# Tuning a minibinder against a DUF6794 domain-containing protein

The target, a DUF6794 domain-containing protein from Bacteroidota (possibly a single domain of it): MPSYFLSTALCLLLSFGAFTQTSAPTTPTQIEAAYAWRVKQEMLYGVYIPRDLGEAFVQLTRLSEASGREQFLRLSEQQAVTIPFFGLGRWISLNWGFYEGSRLTVYLNELGLHHPDDMTRFVLVMYHRYLNKKPLNPQPVIAGFSEMRRTAETEQKLRGQILHEEIRKREVPKAAGGE

The starting minibinder, 65 residues long: MFRLLSFESMKKHLENPRRGMVEAILNKEEYEELRRRFKDKKIDFLKYDEAEDEGGDIYTARFAQ

Predicted starting complex, target first:
């Protein structure tokens, strides 16, 4: 097989084929190109992507009934970042592109948030303050999440080192059966 | 599509589900009513143990069609 000639023609065909089959990026260059595209989009998969917190609040209000918002706003701020995390929070992180990138994550990165879960918690607590008519005061909240992230990463490294020396037979936590 | 519903709207939704994901924040009595009435639905319930000064235990119900 003449490698140079076949490689040149195959690269052109593969580039065309890769363009038509690129559902998930796999190389660093493909990941960077997908990110560059995503952060420019007003819509992703039929979902409007807020540019900032103000637009995010409008969209979150559209996603809720007044009585459902009432239940949310009555939570404490600690409850607001934990209780709806796997429902409303998971919808936010998945549909607003917190893992792959979006124009909203560009905004959140500029505020100092980089982990998708911290972005999710930040949006939830800011919306909670907004509904309660409180000052947003975002910088101490961001600093608090960043500190908790740094501490958790340090503890994870230490725990991984302990597990390497090994206490086997940790029970897998039981799926919540509603105790 | 996602909607954050009240308990009463969640009941109505579960009686005639539409496409999308819905969530409701519940107290214990509301949780027990949904669990009992809609055993045929695949509802994800989570329990959050809260101190009494935080209003006691809170539940979430999530459902996707």
């Amino acid at each position: 097989m003449p490698s140079y000639f076949l490689s040149t023609a195959l690269c052109l065909l593969l580039s065309f084929g890769a363009f038509t089959q690129t559902s998930a990026p796999t190389t660093p260059t493909q990941i960077e190109a997908a990110y560059a595209w995503r952060v420019k989009q007003e819509m992703l998969y039929g979902v409007y992507i807020p540019r900032d917190l103000g637009e995010a609040f409008v969209q979150l209000t559209r996603l809720s009934e007044a009585s459902g918002r009432e239940q949310f706003l009555r939570l404490s701020e600690q409850q607001a970042v934990t209780i709806p995390f796997f429902g409303l929070g998971r919808w936010i992180s998945l549909n607003w592109g917190f893992y792959e990138g979006s124009r909203l994550t560009v905004y959140l990165n500029e505020l100092g948030l980089h982990h998708p879960d911290d972005m999710t918690r930040f949006v939830l607590v800011m919306y909670h303050r907004y509904l309660n008519k409180k000052p947003l005061n975002p910088q101490p909240v961001i600093a608090g999440f960043s500190e908790m992230r740094r501490t958790a990463e340090t503890e994870q490294k230490l725990r991984g080192q302990i597990l390497h020396e090994e206490i086997r037979k940790r029970e897998v936590p039981k799926a919540a059966g509603g105790e | 599509m996602f909607r954050l519903l009240s308990f009463e709207s969640m009941k109505k939704h579960l009686e005639n589900p539409r496409r999308g994901m819905v969530e409701a924040i519940l107290n214990k009595e509301e949780y027990e009513e949904l669990r009992r009435r809609f055993k045929d639905k695949k509802i994800d319930f989570l329990k959050y143990d809260e101190a009494e000064d935080e209003g006691g235990d809170i539940y979430t119900a999530r459902f996707a069609q």

The site is mostly helical. One part surrounds the target's S64 and E65 loop, flanked by L63, S67 and G68. The other is a largely nonpolar surface that includes target F72, L75, I83, F86, G87, L88 and W91. The binder meets both mainly through its four strands.

All structures and binding outcomes described here are computed predictions, and none has been measured. Each trial mutates the working design, meaning the best one so far, and is compared with it.

## Trial 1: K39P

Problem: What happens when K39P puts a rigid proline into a binder loop?

Solution: The modelled interface is essentially unchanged. Neither lysine nor proline makes lasting contact with the target, and the loop appears to tolerate the restricted backbone. The starting sequence remains the working design.

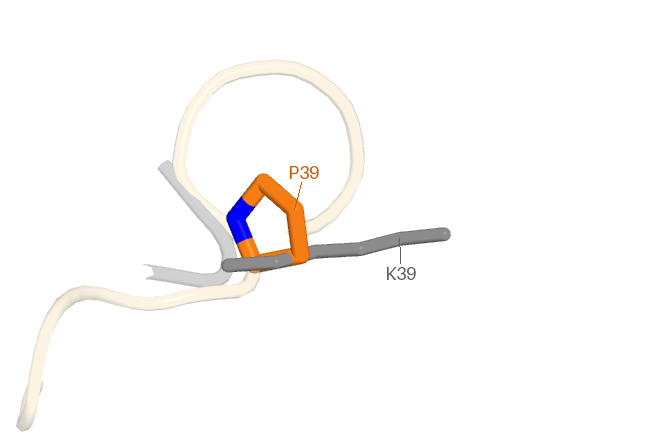
K39P, with the old side chain gray and the new one orange; target residues are blue in close-ups, but none is near enough to appear here. Here and below, any dashes link polar atoms that lie close in one sampled model; the discussion ignores those that don't recur across predictions.

## Trial 2: L4I+R62F

Problem: How does the binder fare with L4I+R62F, which reshapes a side chain on strand 1 and puts an aromatic ring on strand 4?

Solution: It is far less likely to bind, by the model, and both mutations are dropped. In the working design, binder L4 forms backbone-to-backbone hydrogen bonds with target L63 and E65 and rests against S64 and G68. Binder R62 lies on target F86 and G87. The variant cannot be placed reliably, so its contacts are unknown, and either mutation could be responsible.

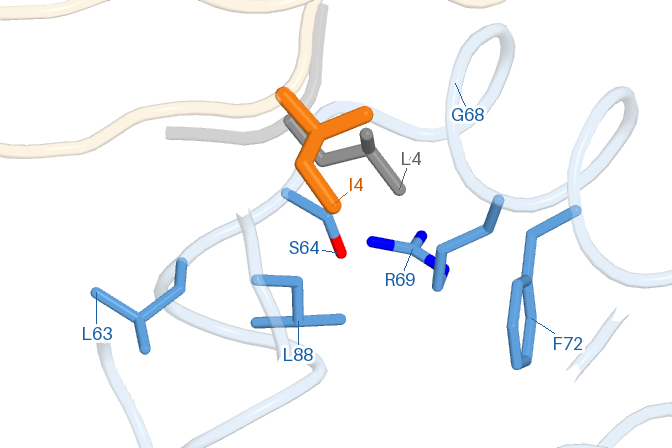
L4I beside target L63, S64, G68, R69, F72 and L88.

## Trial 3: L4A

Problem: What does L4A, which trims the same strand 1 leucine to a methyl group, do alone?

Solution: The modelled interaction gets much weaker, and no dependable arrangement of the complex emerges. Alanine can in principle make the same backbone hydrogen bonds, so leucine's bulk against target S64 and G68 probably helps seat the strand. Isoleucine's different shape may have disturbed that fit in trial 2. Binder L4 stays.

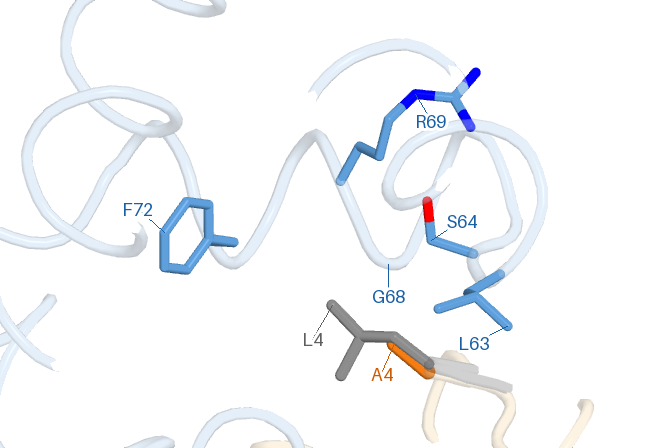
L4A with target L63, S64, G68, R69 and F72.

## Trial 4: R62I

Problem: What follows when R62I replaces the long, charged arginine on binder strand 4 with isoleucine?

Solution: The modelled interface improves, and R62I enters the working design. Arginine touches target F86 and G87, whereas isoleucine touches only G87, and binder I25 also loses contact with target L75. The gain therefore comes without added contacts. A plausible reading is that a compact, nonpolar, beta-branched residue suits both the strand and the surface over a glycine. Phenylalanine's effect here stays unknown, because it was paired with L4I.

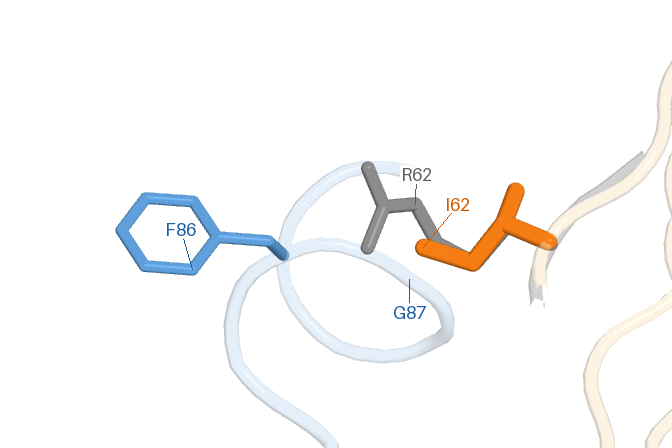
R62I next to target F86 and G87.

## Trial 5: S6G+L46E

Problem: S6G+L46E removes a side chain from a binder loop and puts an acid on strand 3. Which way does the design move?

Solution: It is more likely to bind, by the model, and both mutations are carried forward. Binder S6 touches and hydrogen-bonds to target S67, while G6 bonds through its backbone to both E65 and S67. Glycine's flexibility may let the loop settle more closely.

Binder L46 lies against target F86, but E46 has no regular partner. Elsewhere, binder I25 regains target L75 and binder F2 loses target L63. Neither mutation is tested alone, so the credit belongs to the pair.

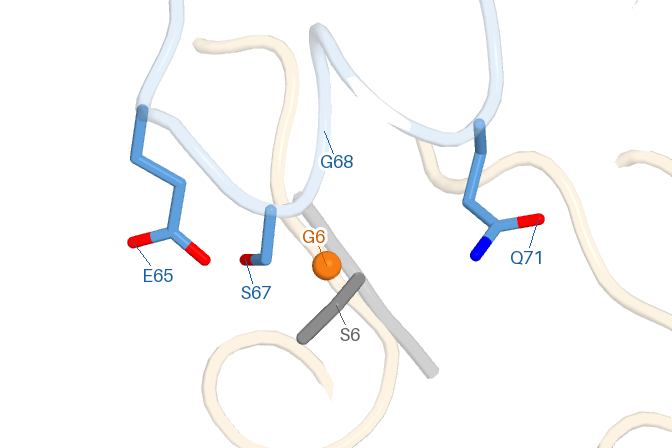
S6G near target E65, S67, G68 and Q71.

## Trial 6: E52K

Problem: Does reversing a charge in a binder loop, with E52K, make a difference?

Solution: By the model, binding is about as likely as before. Neither side chain engages the target consistently, which probably explains why the sign of the charge matters so little. The working design keeps E52.

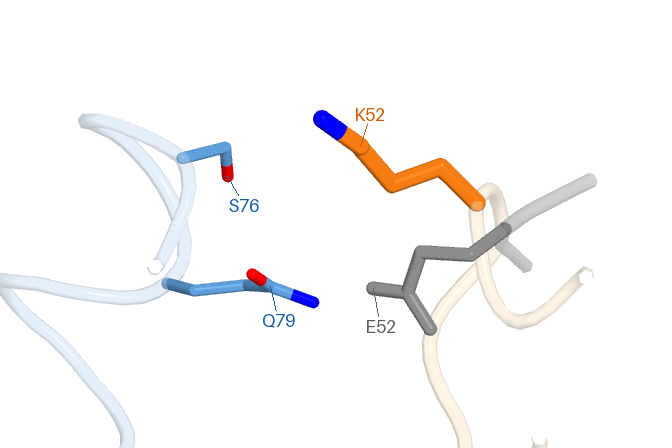
E52K with target S76 and Q79.

## Trial 7: F2I

Problem: What comes of F2I, which trades an aromatic ring for a branched aliphatic group on binder strand 1?

Solution: The modelled interaction holds level. Isoleucine meets target G87, L88 and W91 just as phenylalanine does, and binder M1 now touches W91 too. This patch seems to accept nonpolar bulk with or without a ring. F2I is not adopted.

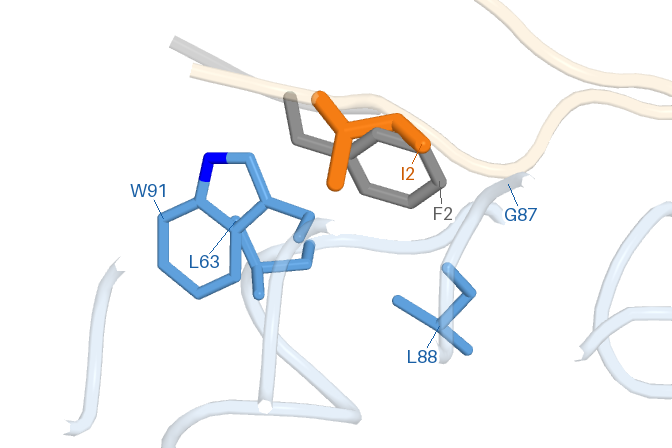
F2I among target L63, G87, L88 and W91.

## Trial 8: E52A

Problem: How does the design respond when E52A shortens the binder's loop glutamate and removes its charge?

Solution: The modelled interface stays much the same, and the mutation is set aside. Like glutamate and lysine, alanine finds no persistent target partner. Binder E50 picks up a hydrogen bond to target Q79, without evident benefit.

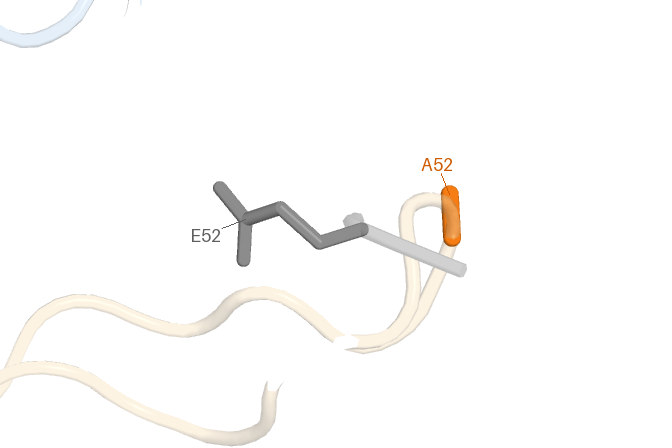
E52A, with the old binder overlaid on the new pose and no target residue close enough to show.

## Trial 9: R3M

Problem: What is the effect of R3M, which puts an uncharged, flexible methionine on binder strand 1?

Solution: There is no real shift in the modelled interaction. Arginine only grazes the target from R62 to E65. Methionine settles against target L63 and S64, and binder F2 recovers its contact with L63. The contacts do not explain why this extra packing brings no gain. Binder R3 is retained.

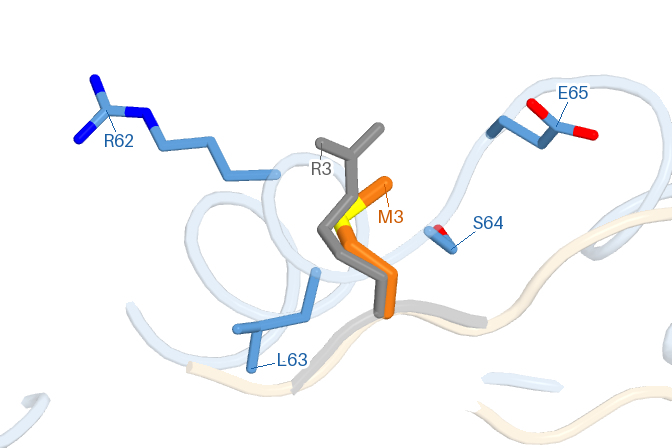
R3M alongside target R62, L63, S64 and E65.

## Trial 10: E23L+Y48E

Problem: E23L+Y48E takes an acid off binder strand 2 and adds one to strand 3. What is the result?

Solution: The modelled interface deteriorates sharply, and the pair is discarded. Binder E23 lies against target G87 and hydrogen-bonds to the backbone of L88. Leucine's side chain cannot make that bond and merely brushes L88. Binder E48 still touches target I83 but lacks tyrosine's hydrogen bond to its backbone.

The losses spread: binder G6 loses its bond to target E65, and binder T60 and I62 lift off target I83 and G87, respectively. Either mutation, or both, could be the cause.

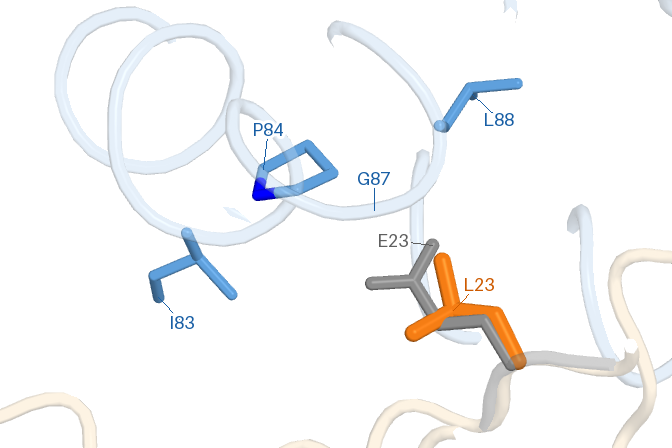
E23L with target I83, P84, G87 and L88.

## Trial 11: Y48F

Problem: What happens if Y48F removes only the hydroxyl from the binder's strand 3 tyrosine?

Solution: The design is about equally likely to bind, by the model. The ring stays against target I83, and the lost hydrogen bond appears dispensable. That points to E23L, or to exchanging this ring for a charge, as the trouble in trial 10. The working design keeps Y48.

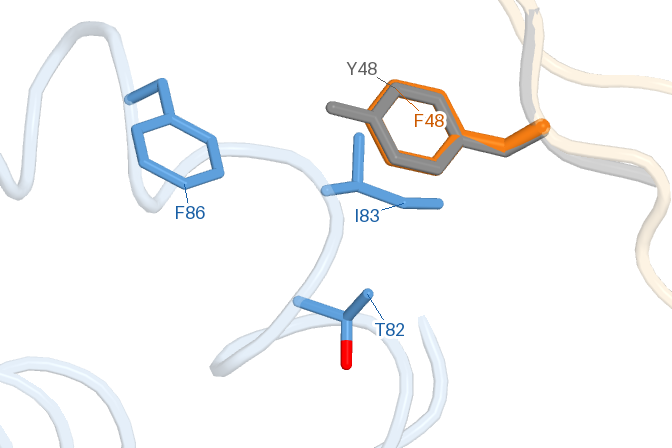
Y48F beside target T82, I83 and F86.

## Trial 12: E23R+E50M

Problem: Where does E23R+E50M lead, with a charge reversal on binder strand 2 and a methionine in a loop?

Solution: The modelled interaction gets far weaker, and neither mutation is kept. The variant's placement is too uncertain to read contacts from. Binder E50 has no stable target contact in the working design, so suspicion falls on E23R, though it is not isolated. Arginine's side chain cannot accept a hydrogen bond from the target's L88 backbone as glutamate can.

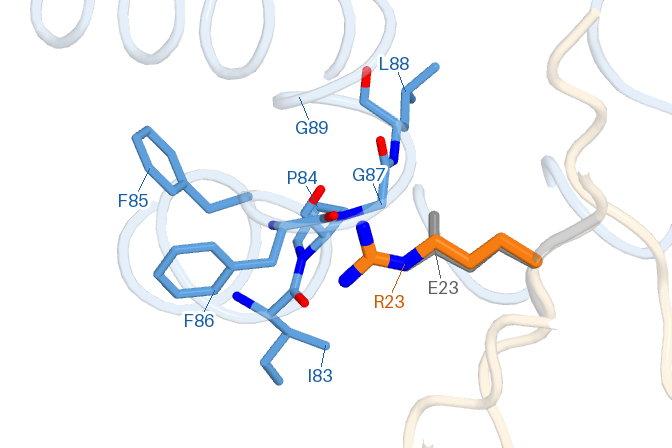
E23R, with the variant overlaid on the earlier design's pose, near target residues I83 through G89.

## Trial 13: G6S+E23A

Problem: How does the binder fare when G6S+E23A restores the loop serine and shortens the strand 2 glutamate?

Solution: By the model, it is much less likely to bind. Binder S6 keeps the backbone hydrogen bond to target E65 but loses the one to S67. Binder A23 gives up glutamate's contacts with target G87 and L88, and binder I25 loses target L75. Earlier working designs tolerate serine at position 6, so E23A is the likelier main cause, although both may contribute. The pair is dropped.

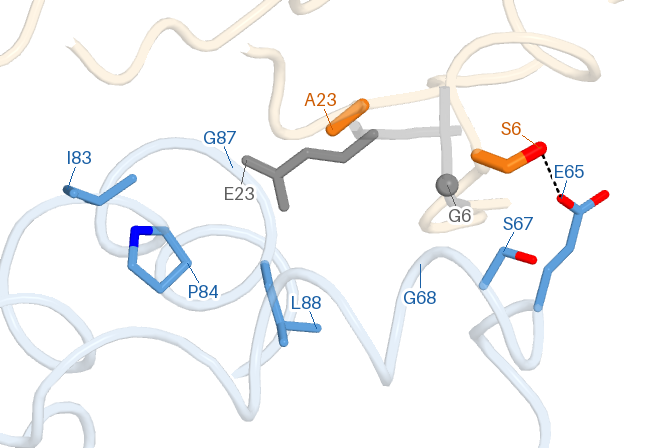
G6S+E23A with target E65, S67, G68, I83, P84, G87 and L88.

## Trial 14: E23D+T60S

Problem: E23D+T60S takes one carbon from each of two side chains, on binder strands 2 and 4. What does that do?

Solution: The modelled interface deteriorates severely, leaving no trustworthy pose, and the working design stands. Aspartate keeps the charge but may fall short of the target's L88 backbone. Serine lacks a methyl group that may help binder T60 sit against target I83. The effects cannot be separated, but every replacement of binder E23 accompanies a large predicted loss.

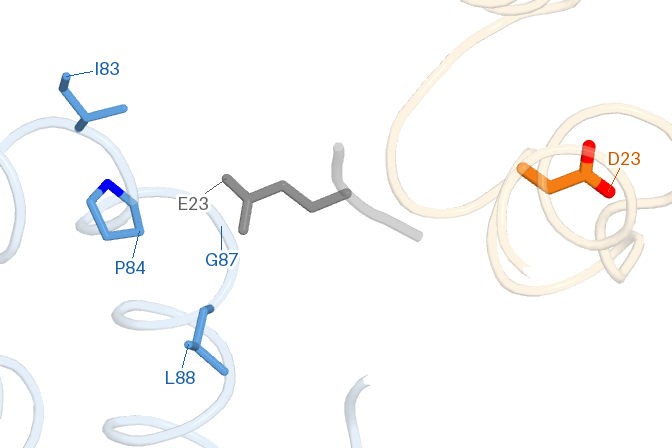
E23D, with the variant overlaid on the earlier design's pose, beside target I83, P84, G87 and L88.

## Trial 15: L5Y

Problem: What does L5Y do by placing a larger, aromatic side chain on binder strand 1?

Solution: The modelled interaction is about as strong as before. Tyrosine leans on target E65 as leucine does, and binder F2 again touches target L63. The ring seems to find nothing further to engage, and L5 stays.

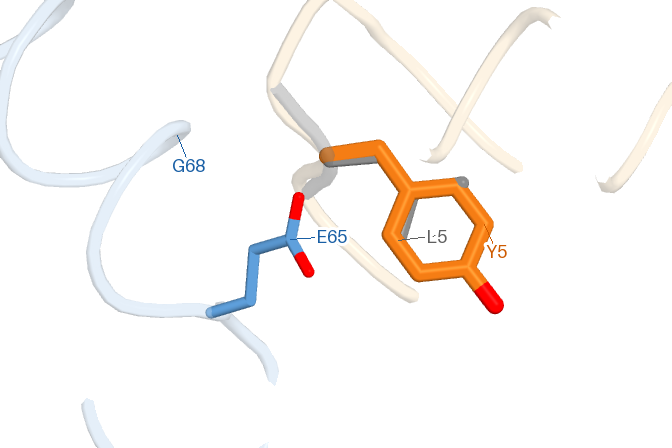
L5Y near target E65 and G68.

## What this target wants from a binder

The best design overall carries S6G+L46E+R62I. By the model, it is far more likely to bind than the starting design, and its interface is predicted with confidence.

Its sequence: MFRLLGFESMKKHLENPRRGMVEAILNKEEYEELRRRFKDKKIDFEKYDEAEDEGGDIYTAIFAQ

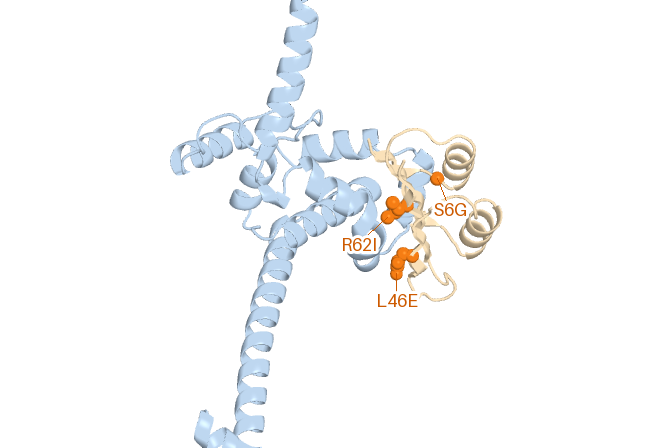
The final complex, with the target pale blue, the binder pale orange and the side chains that differ from the start as orange spheres.

Along the target's L63 to G68 stretch, the predictions favor backbone hydrogen bonding supported by leucine at binder position 4. Glycine at binder position 6, favored together with E46, extends that bonding, and binder S9 also bonds to target E65.

Around target G87 and L88, they favor a compact isoleucine at binder position 62, phenylalanine or isoleucine at 2, and glutamate at 23 to reach the target's backbone. The case for glutamate is consistent but rests on paired mutations.

Target I83 is covered by binder I58, T60 and an aromatic ring at 48, whose hydroxyl is optional. Binder I25 covers target Q71, F72 and L75, although neither it nor I58 is varied in these trials.

The predictions argue against shrinking binder L4 or replacing E23, and suggest caution with a charge at 48 or a smaller residue at 60. They show little to gain from the substitutions tried at binder positions 3, 5, 39 and 52, even where new contacts appear.